The binder covered a patch on a MarR family protein from Exiguobacterium, made up mainly of the end of one helix, the loop that follows it and one face of a helix nearer the C-terminus. All structures and outcomes were computed rather than measured, with the effect of each swap inferred from a model of the complex.

Target: MTPNETSSTHLLDLLAERHDQIRRVSERAWNDQHDIYLSNSEWYVLARIYNKKPTIAEVTRGIHVSRQATHKLIKNLQTKGLVSVTDHPTSRKDKCIELTELGVICYEQNEALKAKLEQNIANALGEDAFKQLQKLLQSDWKL

Starting binder, a 91-residue helical minibinder: SDGDDVADDAANEEIIRLVNRKLRQLDGLRQQFQAAVGAKDDSAANKAEIRRLFDQMVRVRGIIRRNAAKLKGAPEAYDAIMRALNAGQIQ

A model of the two together, with the target as the first chain:
């Protein structure tokens, strides 16, 4: 350890590090309990279509990856039985995507898992500190 | 750091036998699950079967993990069990 190395980091680095930590803990917790693996991108797709029936184009716009990568994600989800793809009711060019029964089960179970993780964090920080952190994160940072 | 307890070895062997039985059970559940999902059958009966198999796999995984965590001084056995558990995970 060099004499100029410090234990402090900028707030932006702390947020990034904590986000990565939470993401890894969440993914490990899911993989420990369940026999179906989903990537972070696949979870994001499920969240975007939960209780909706968007077009594939609409899902693609929300994901910062290529159209080809989006089709691969949707194909993997379809192969795992988590989504179904149907024709758009008024356009033959467009395909719609929705969660299957299994897709809904996975999404809702993961939401419950995240809620338990948040409760553990609130217990560790204290309820008041946790609520204040949440309020600050929700506020307008003028970015 | 050195020698293992003989009592720990005997307890570990019993754990490993249980875990291996549960790994075989999980493999059977995986096959049934993949067949039910792959049938693309929207009937209420098939949906209930998918839900039943999903729940059973969660329970069997839990049994494997909890028993593997009881191993004493056997990190290679623990790692082998976790690799076997994850190798069949649906990707």
């Amino acid at each position: 350890m060099t004499p100029n190395e410090t234990s402090s980091t900028h707030l932006l680095d702390l947020l990034a590090e904590r986000h990565d930590q939470i993401r890894r803990v969440s993914e490990r917790a899911w993989n420990d309990q369940h026999d179906i693996y989903l990537s972070n991108s696949e979870w994001y797709v499920l969240a975007r279509i939960y209780n909706k029936k968007p077009t594939i184009a609409e899902v693609t716009r929300g994901i910062h990856v290529s159209r080809q990568a989006t089709h691969k994600l949707i194909k993997n989800l379809q192969t795992k039985g988590l989504v179904s793809v149907t024709d758009h009711p008024t356009s033959r060019k467009d395909k719609c995507i929705e969660l299957t029964e299994l897709g809904v089960i996975c999404y809702e179970q993961n939401e419950a898992l995240k809620a338990k993780l948040e409760q553990n964090i609130a217990n560790a920080l204290g309820e008041d500190a946790f609520k204040q952190l949440q309020k600050l994160l929700q506020s307008d940072w003028k970015l | 750091s050195d020698g293992d307890d003989v009592a720990d070895d005997a307890a570990n062997e019993e754990i490993i036998r249980l875990v291996n039985r549960k790994l075989r059970q999980l493999d059977g559940l995986r096959q049934q699950f993949q067949a039910a999902v792959g049938a693309k059958d929207d009937s209420a009966a098939n949906k209930a079967e998918i839900r039943r198999l999903f729940d059973q796999m969660v329970r069997v995984r839990g049994i494997i993990r909890r028993n593997a965590a009881k191993l004493k001084g056997a990190p290679e056995a623990y790692d082998a069990i976790m690799r076997a558990l994850n190798a069949g995970q649906i990707q």

At the start, the binder's first two helices and C-terminal tail met the target's loop at His34 to Tyr37 and its helix at Glu101 to Gln109. Each trial was made on, and compared with, the best design so far, called the template.

## Trial 1: M57A

Against the target, the M57A variant was predicted to perform on par with the template, which was kept. Met57, on the binder's second helix, had rested against target Asp35, whereas alanine only grazed it. A nonpolar side chain offers little to a carboxylate, which may be why shortening it mattered so little.

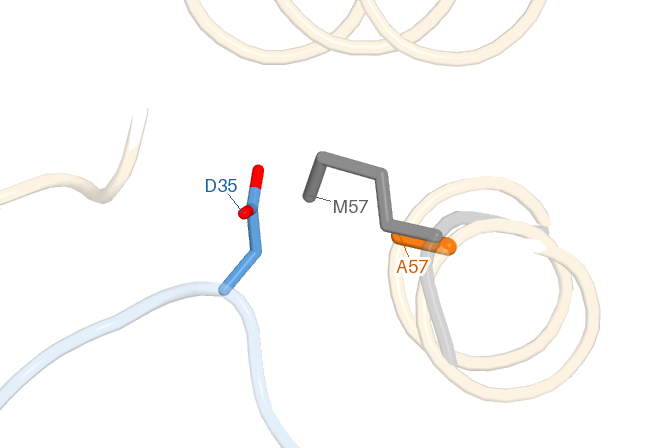
M57A beside target Asp35, with the old side chain in gray, the new one in orange and target residues in blue, as in all close-ups. Throughout, dashed lines are the polar contacts of just the one model drawn; the text follows the consensus of the predictions, so the two can differ.

## Trial 2: F54Q

Variant F54Q gave a predicted loss of affinity and was dropped. Phe54, on the binder's second helix, had spanned target His34, Ile36, Leu102, Ile105 and Gln109, bridging the loop and the later helix. Glutamine reached only Ile36 and Leu102. A slimmer, polar side chain probably covered this largely hydrophobic site less well than the ring.

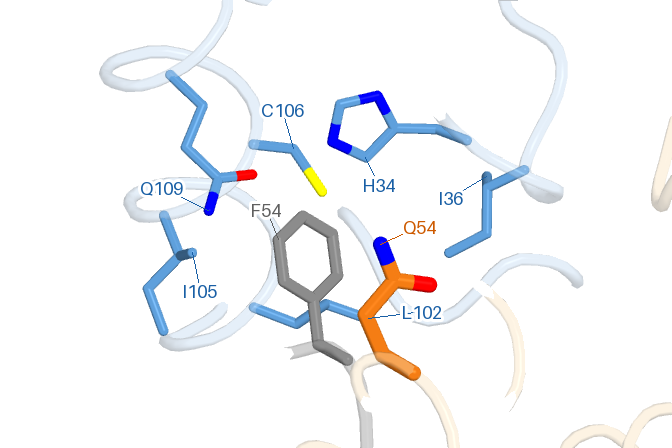
F54Q with target His34, Ile36, Leu102, Ile105, Cys106 and Gln109.

## Trial 3: F33H

Where F33H was made, predicted affinity fell sharply, and the swap was discarded. Phe33, on the binder's first helix, had lain against target Ile36 and Leu102. The variant could not be placed reliably, so its contacts were unknown. Histidine's polar ring may have been a poor partner for these aliphatic side chains.

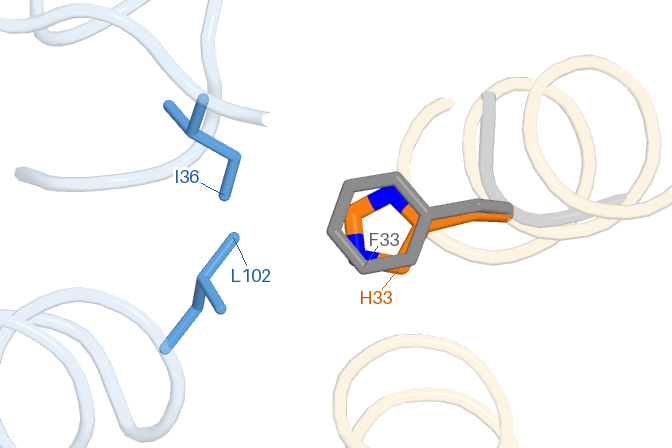
F33H, laid onto the template's pose, with target Ile36 and Leu102.

## Trial 4: R61Y

The R61Y swap greatly worsened predicted binding and was not kept. Arg61, on the binder's second helix, had formed a salt bridge with target Asp35, leaned on His34 and hydrogen-bonded to the backbone of Asn31 and His34. No dependable pose emerged with tyrosine, whose rigid, neutral ring presumably could not replace a flexible cation with several hydrogen-bond donors.

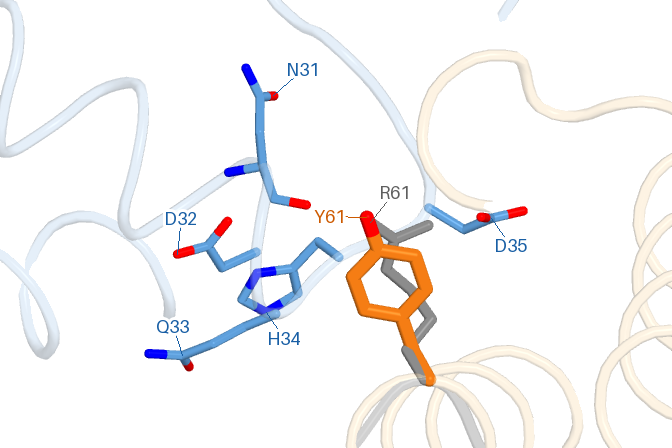
R61Y, laid onto the template's pose, with target Asn31 to Asp35.

## Trial 5: R51I

The R51I variant was predicted to perform far worse than the template and was set aside. Arg51, on the binder's second helix, had lain against target Ile105. With isoleucine, the binder adopted a different pose, in which this position touched target Gln109. The loss of arginine's reach or charge may have mattered, but the contacts did not explain so large a change.

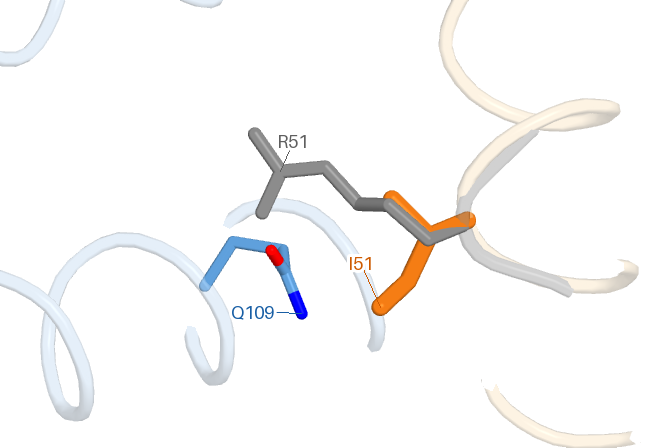
R51I with target Gln109, the template laid onto the variant's pose.

## Trial 6: Q89R

Variant Q89R brought a predicted gain in affinity and became the template. In the binder's tail, Gln89 had touched target Asp35 and Tyr37 and hydrogen-bonded to the His34 backbone. Arginine kept that bond and the Tyr37 contact, and added hydrogen bonds to target Asn31 and the Ile36 backbone. Its length and extra donors seemed to suit the loop, outweighing some packing lost along the binder's second helix.

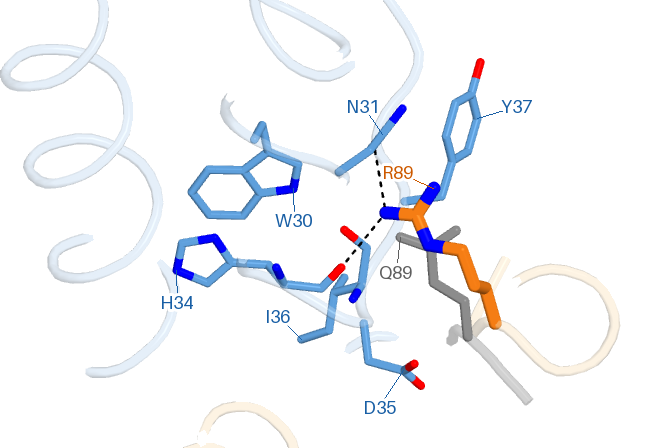
Q89R with target Trp30, Asn31 and His34 to Tyr37.

## Trial 7: I90T

With I90T, predicted affinity was preserved, and the template stayed as it was. The binder's tail residue Ile90 had made backbone-to-backbone hydrogen bonds with target Asp35 and Tyr37 while resting on Ile36. Threonine retained all of this and also touched target Lys80. The position probably worked largely through its main chain, which either beta-branched residue could present.

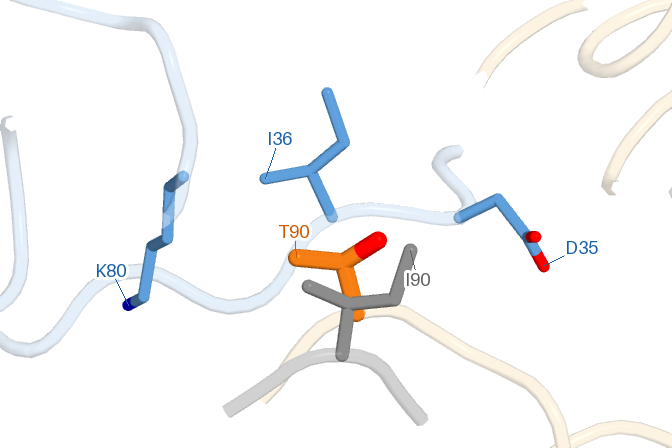
I90T with target Asp35, Ile36 and Lys80.

## Trial 8: F54T+R61I+R65A+I90N

Together, F54T+R61I+R65A+I90N made predicted binding much worse and were rejected. The set removed the binder's Phe54 ring from the hydrophobic site, along with the salt bridges from binder Arg61 to target Asp35 and from binder Arg65 to target Asp32. It also changed the tail side chain that rested on target Ile36. The resulting pose was too uncertain to read, and no single swap could be blamed.

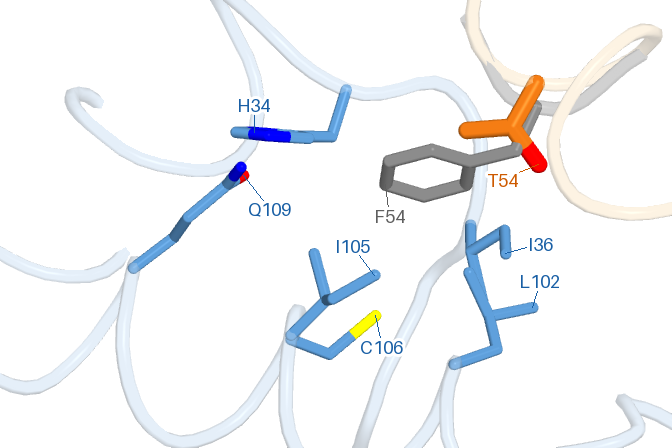
F54T, from the combined variant laid onto the template's pose, with target His34, Ile36, Leu102, Ile105, Cys106 and Gln109.

## Trial 9: R30H+F33Y+R61Y+R89N

The R30H+F33Y+R61Y+R89N variant was predicted to fare far worse than the template and went no further. Binder Arg30 and Arg61 had both paired with target Asp35, Arg89 had hydrogen-bonded along the same loop, and Phe33 had met target Ile36 and Leu102. The model found no trustworthy placement, plausibly because so much positive charge was withdrawn from an acidic loop. R61Y had been very damaging alone, so the effects of the other swaps could not be judged.

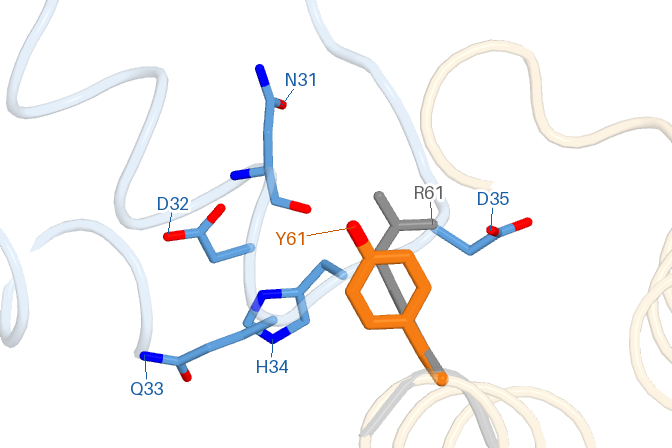
R61Y, from the combined variant laid onto the template's pose, with target Asn31 to Asp35.

## Trial 10: M57K

Variant M57K yielded a predicted affinity gain and was carried forward. Binder Met57 had simply rested against target Asp35, while lysine kept that contact and added a salt bridge. Binder Phe33 and Phe54 lost touch with target Ile36, though Phe54 regained Gln109. Since alanine had changed little here, the benefit most likely came from charge rather than bulk.

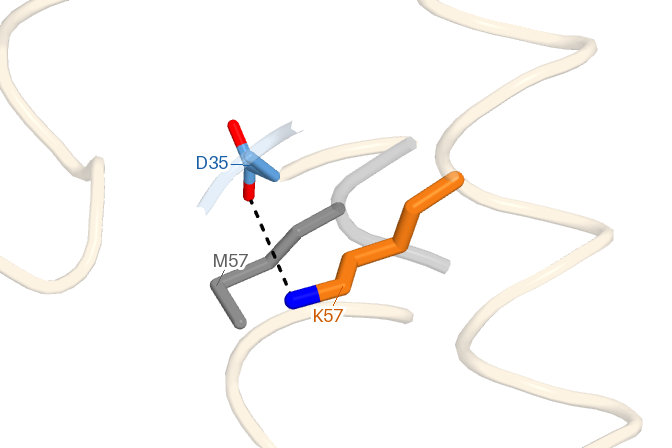
M57K with target Asp35.

## Trial 11: D41S

Where D41S was made, predicted affinity held level, and the template was retained. In the loop between the binder's first two helices, neither aspartate nor serine made lasting contact with the target. Binder Arg89 lost its hydrogen bonds to target Asn31 and the Ile36 backbone without evident cost, a caution against reading too much into any one modelled bond.

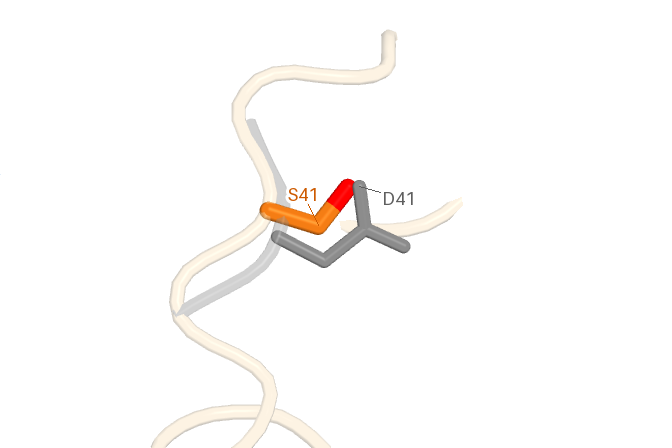
D41S, with no target residue near enough to be drawn.

## Trial 12: R61M

The R61M swap weakened predicted binding and was dropped. Methionine still lay against target His34 and Asp35, but lacked the salt bridge and backbone hydrogen bonds of binder Arg61. It was less damaging than tyrosine had been, perhaps because a flexible chain still fitted the space. Both results suggested that the site favored arginine's charged, hydrogen-bonding tip.

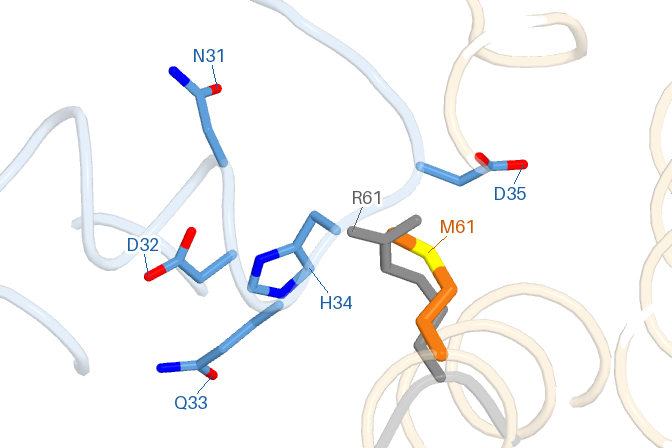
R61M with target Asn31 to Asp35.

## Trial 13: V37T

Against the target, the V37T variant was predicted to do far worse than the template, which remained in place. Val37, on the binder's first helix, had touched target Leu102, whereas threonine made no persistent contact. Binder Arg30 and Arg89 also lost some of their hold on the target's loop. Because valine and threonine are close in shape, the likely cause was a hydroxyl replacing a methyl beside a hydrophobic surface.

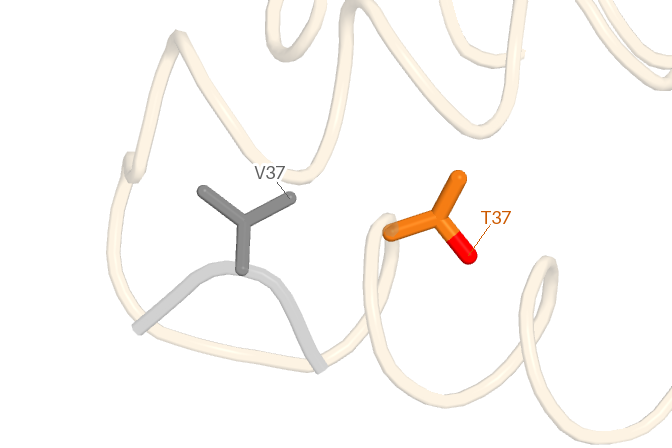
V37T, the template laid onto the variant's pose, with no target residue near enough to be drawn.

## Trial 14: E13P+Q25E+F33M+I90T

Variant E13P+Q25E+F33M+I90T gave a predicted gain in affinity and became the template, with all four swaps kept. Positions 13 and 25, on the binder's first helix, made no regular contact with the target before or after. Met33 only brushed target Leu102, against which Phe33 had rested, and Thr90 preserved the tail's backbone bonds and its contacts with target Ile36 and Lys80. These contacts did not account for the gain, and no one swap could be credited, although I90T alone had earlier been neutral.

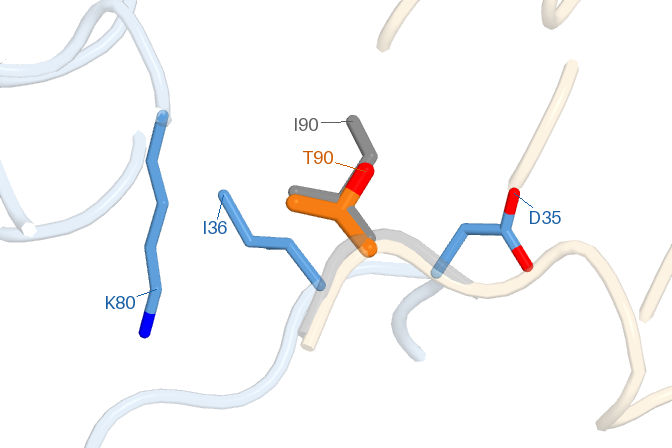
I90T, from the combined variant, with target Asp35, Ile36 and Lys80.

## Trial 15: R89Y

With R89Y, predicted affinity dropped steeply, and the swap was discarded. Binder Arg89 had hydrogen-bonded to target Asn31 and the His34 and Ile36 backbone, whereas tyrosine held no stable contact. Target Asp35 also lost its salt bridge with binder Arg61, its contact with Lys57 and its backbone bond with Thr90. Glutamine and arginine had both been accommodated here, so the loop seemed to prefer a flexible hydrogen-bond donor to a bulky ring.

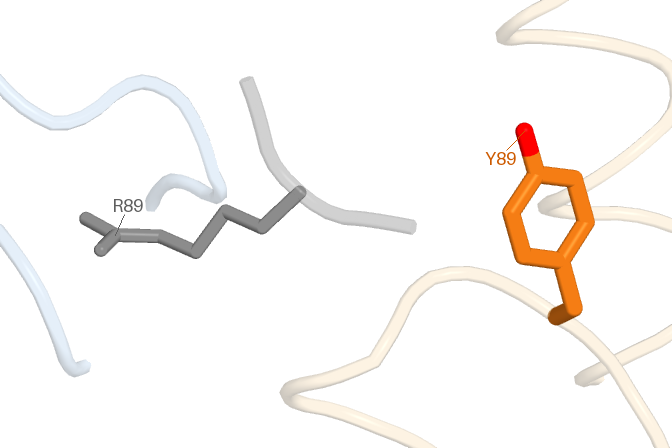
R89Y, the template laid onto the variant's pose, with no target residue near enough to be drawn.

## Trial 16: L26M

The L26M swap left predicted binding about the same and was not adopted. Leu26, on the binder's first helix, had only skimmed target Asp35, and methionine made fuller contact with it. As at binder position 57, a nonpolar contact with this carboxylate appeared to be worth little.

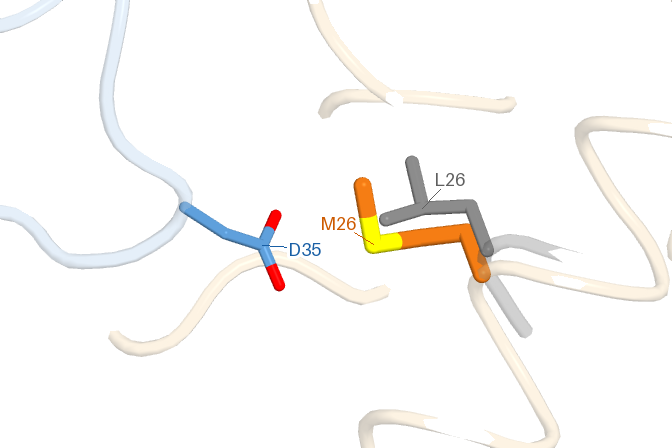
L26M with target Asp35.

## Trial 17: L85F

The L85F variant was predicted to perform on par with the template, which was kept. Leu85, on the binder's third helix, had been at the very edge of contact with target Asp35, and phenylalanine formed no lasting contact. The position was probably too peripheral for the larger side chain to matter.

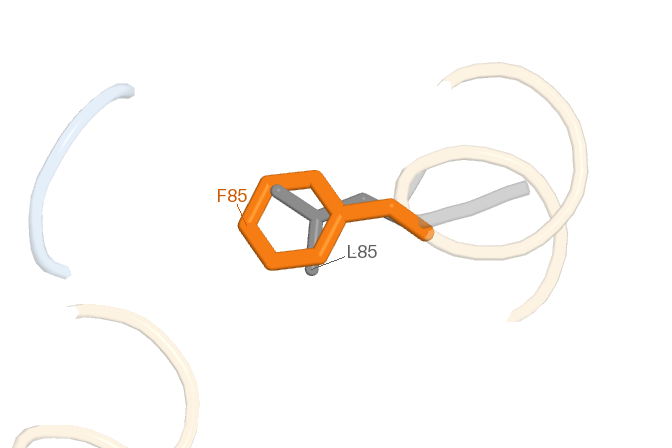
L85F, with no target residue near enough to be drawn.

## Trial 18: F54L

Variant F54L produced a predicted loss of affinity and was rejected. Binder Phe54 had contacted target His34, Leu102, Ile105 and Gln109. Leucine kept His34 and Ile105 and reached Cys106, but gave up Leu102 and Gln109, while binder Asp55 gained a hydrogen bond to the latter. With both leucine and glutamine falling short, the site appeared to favor a broad aromatic ring over hydrophobicity alone.

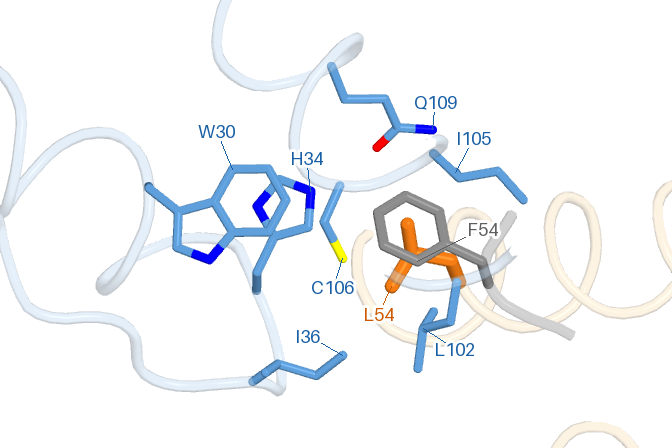
F54L with target Trp30, His34, Ile36, Leu102, Ile105, Cys106 and Gln109.

## The final design

The best design overall was the template from trial 14, carrying E13P+Q25E+F33M+M57K+Q89R+I90T. It was predicted to bind far better than the starting design, and its interface was modelled with confidence.

Final sequence: SDGDDVADDAANPEIIRLVNRKLRELDGLRQQMQAAVGAKDDSAANKAEIRRLFDQKVRVRGIIRRNAAKLKGAPEAYDAIMRALNAGRTQ

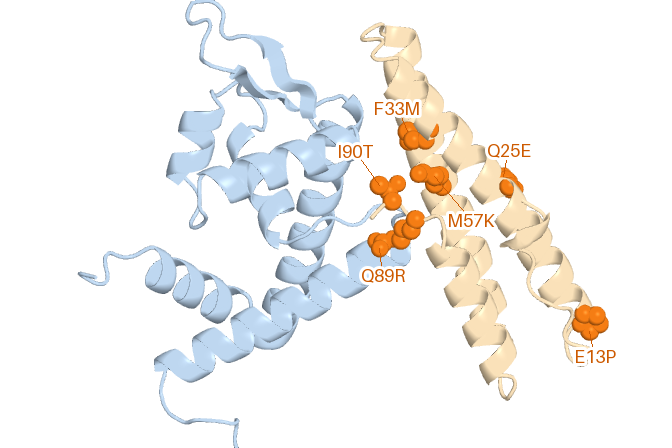
The whole final complex, with the target in pale blue, the binder in pale orange and side chains that differ from the start as orange spheres.

## What the predictions favored

At the target's acidic loop, the predictions favored long, positively charged side chains. Binder Arg30, Lys57 and Arg61 converged on target Asp35, Arg65 paired with target Asp32, and Arg89 hydrogen-bonded along the loop. Single swaps supported the choices at 57, 61 and 89, while Arg30 and Arg65 were never tested alone. The binder's tail also bonded to the target's backbone through position 90, where isoleucine and threonine served about equally.

On the hydrophobic surface around target Leu102 and Ile105, the predictions favored phenylalanine at binder position 54, valine at 37 and a nonpolar residue at 33, where methionine was tolerated in combination. Binder Arg51, which finally lay against target Ile105 and paired with Glu101, was preferred to isoleucine.

The changes to avoid were polar side chains on that hydrophobic surface, smaller residues at binder position 54, loss of the charge at 61, and tyrosine at 61 or 89. Nonpolar swaps beside target Asp35 and changes at the binder's periphery, tested singly, brought no predicted benefit.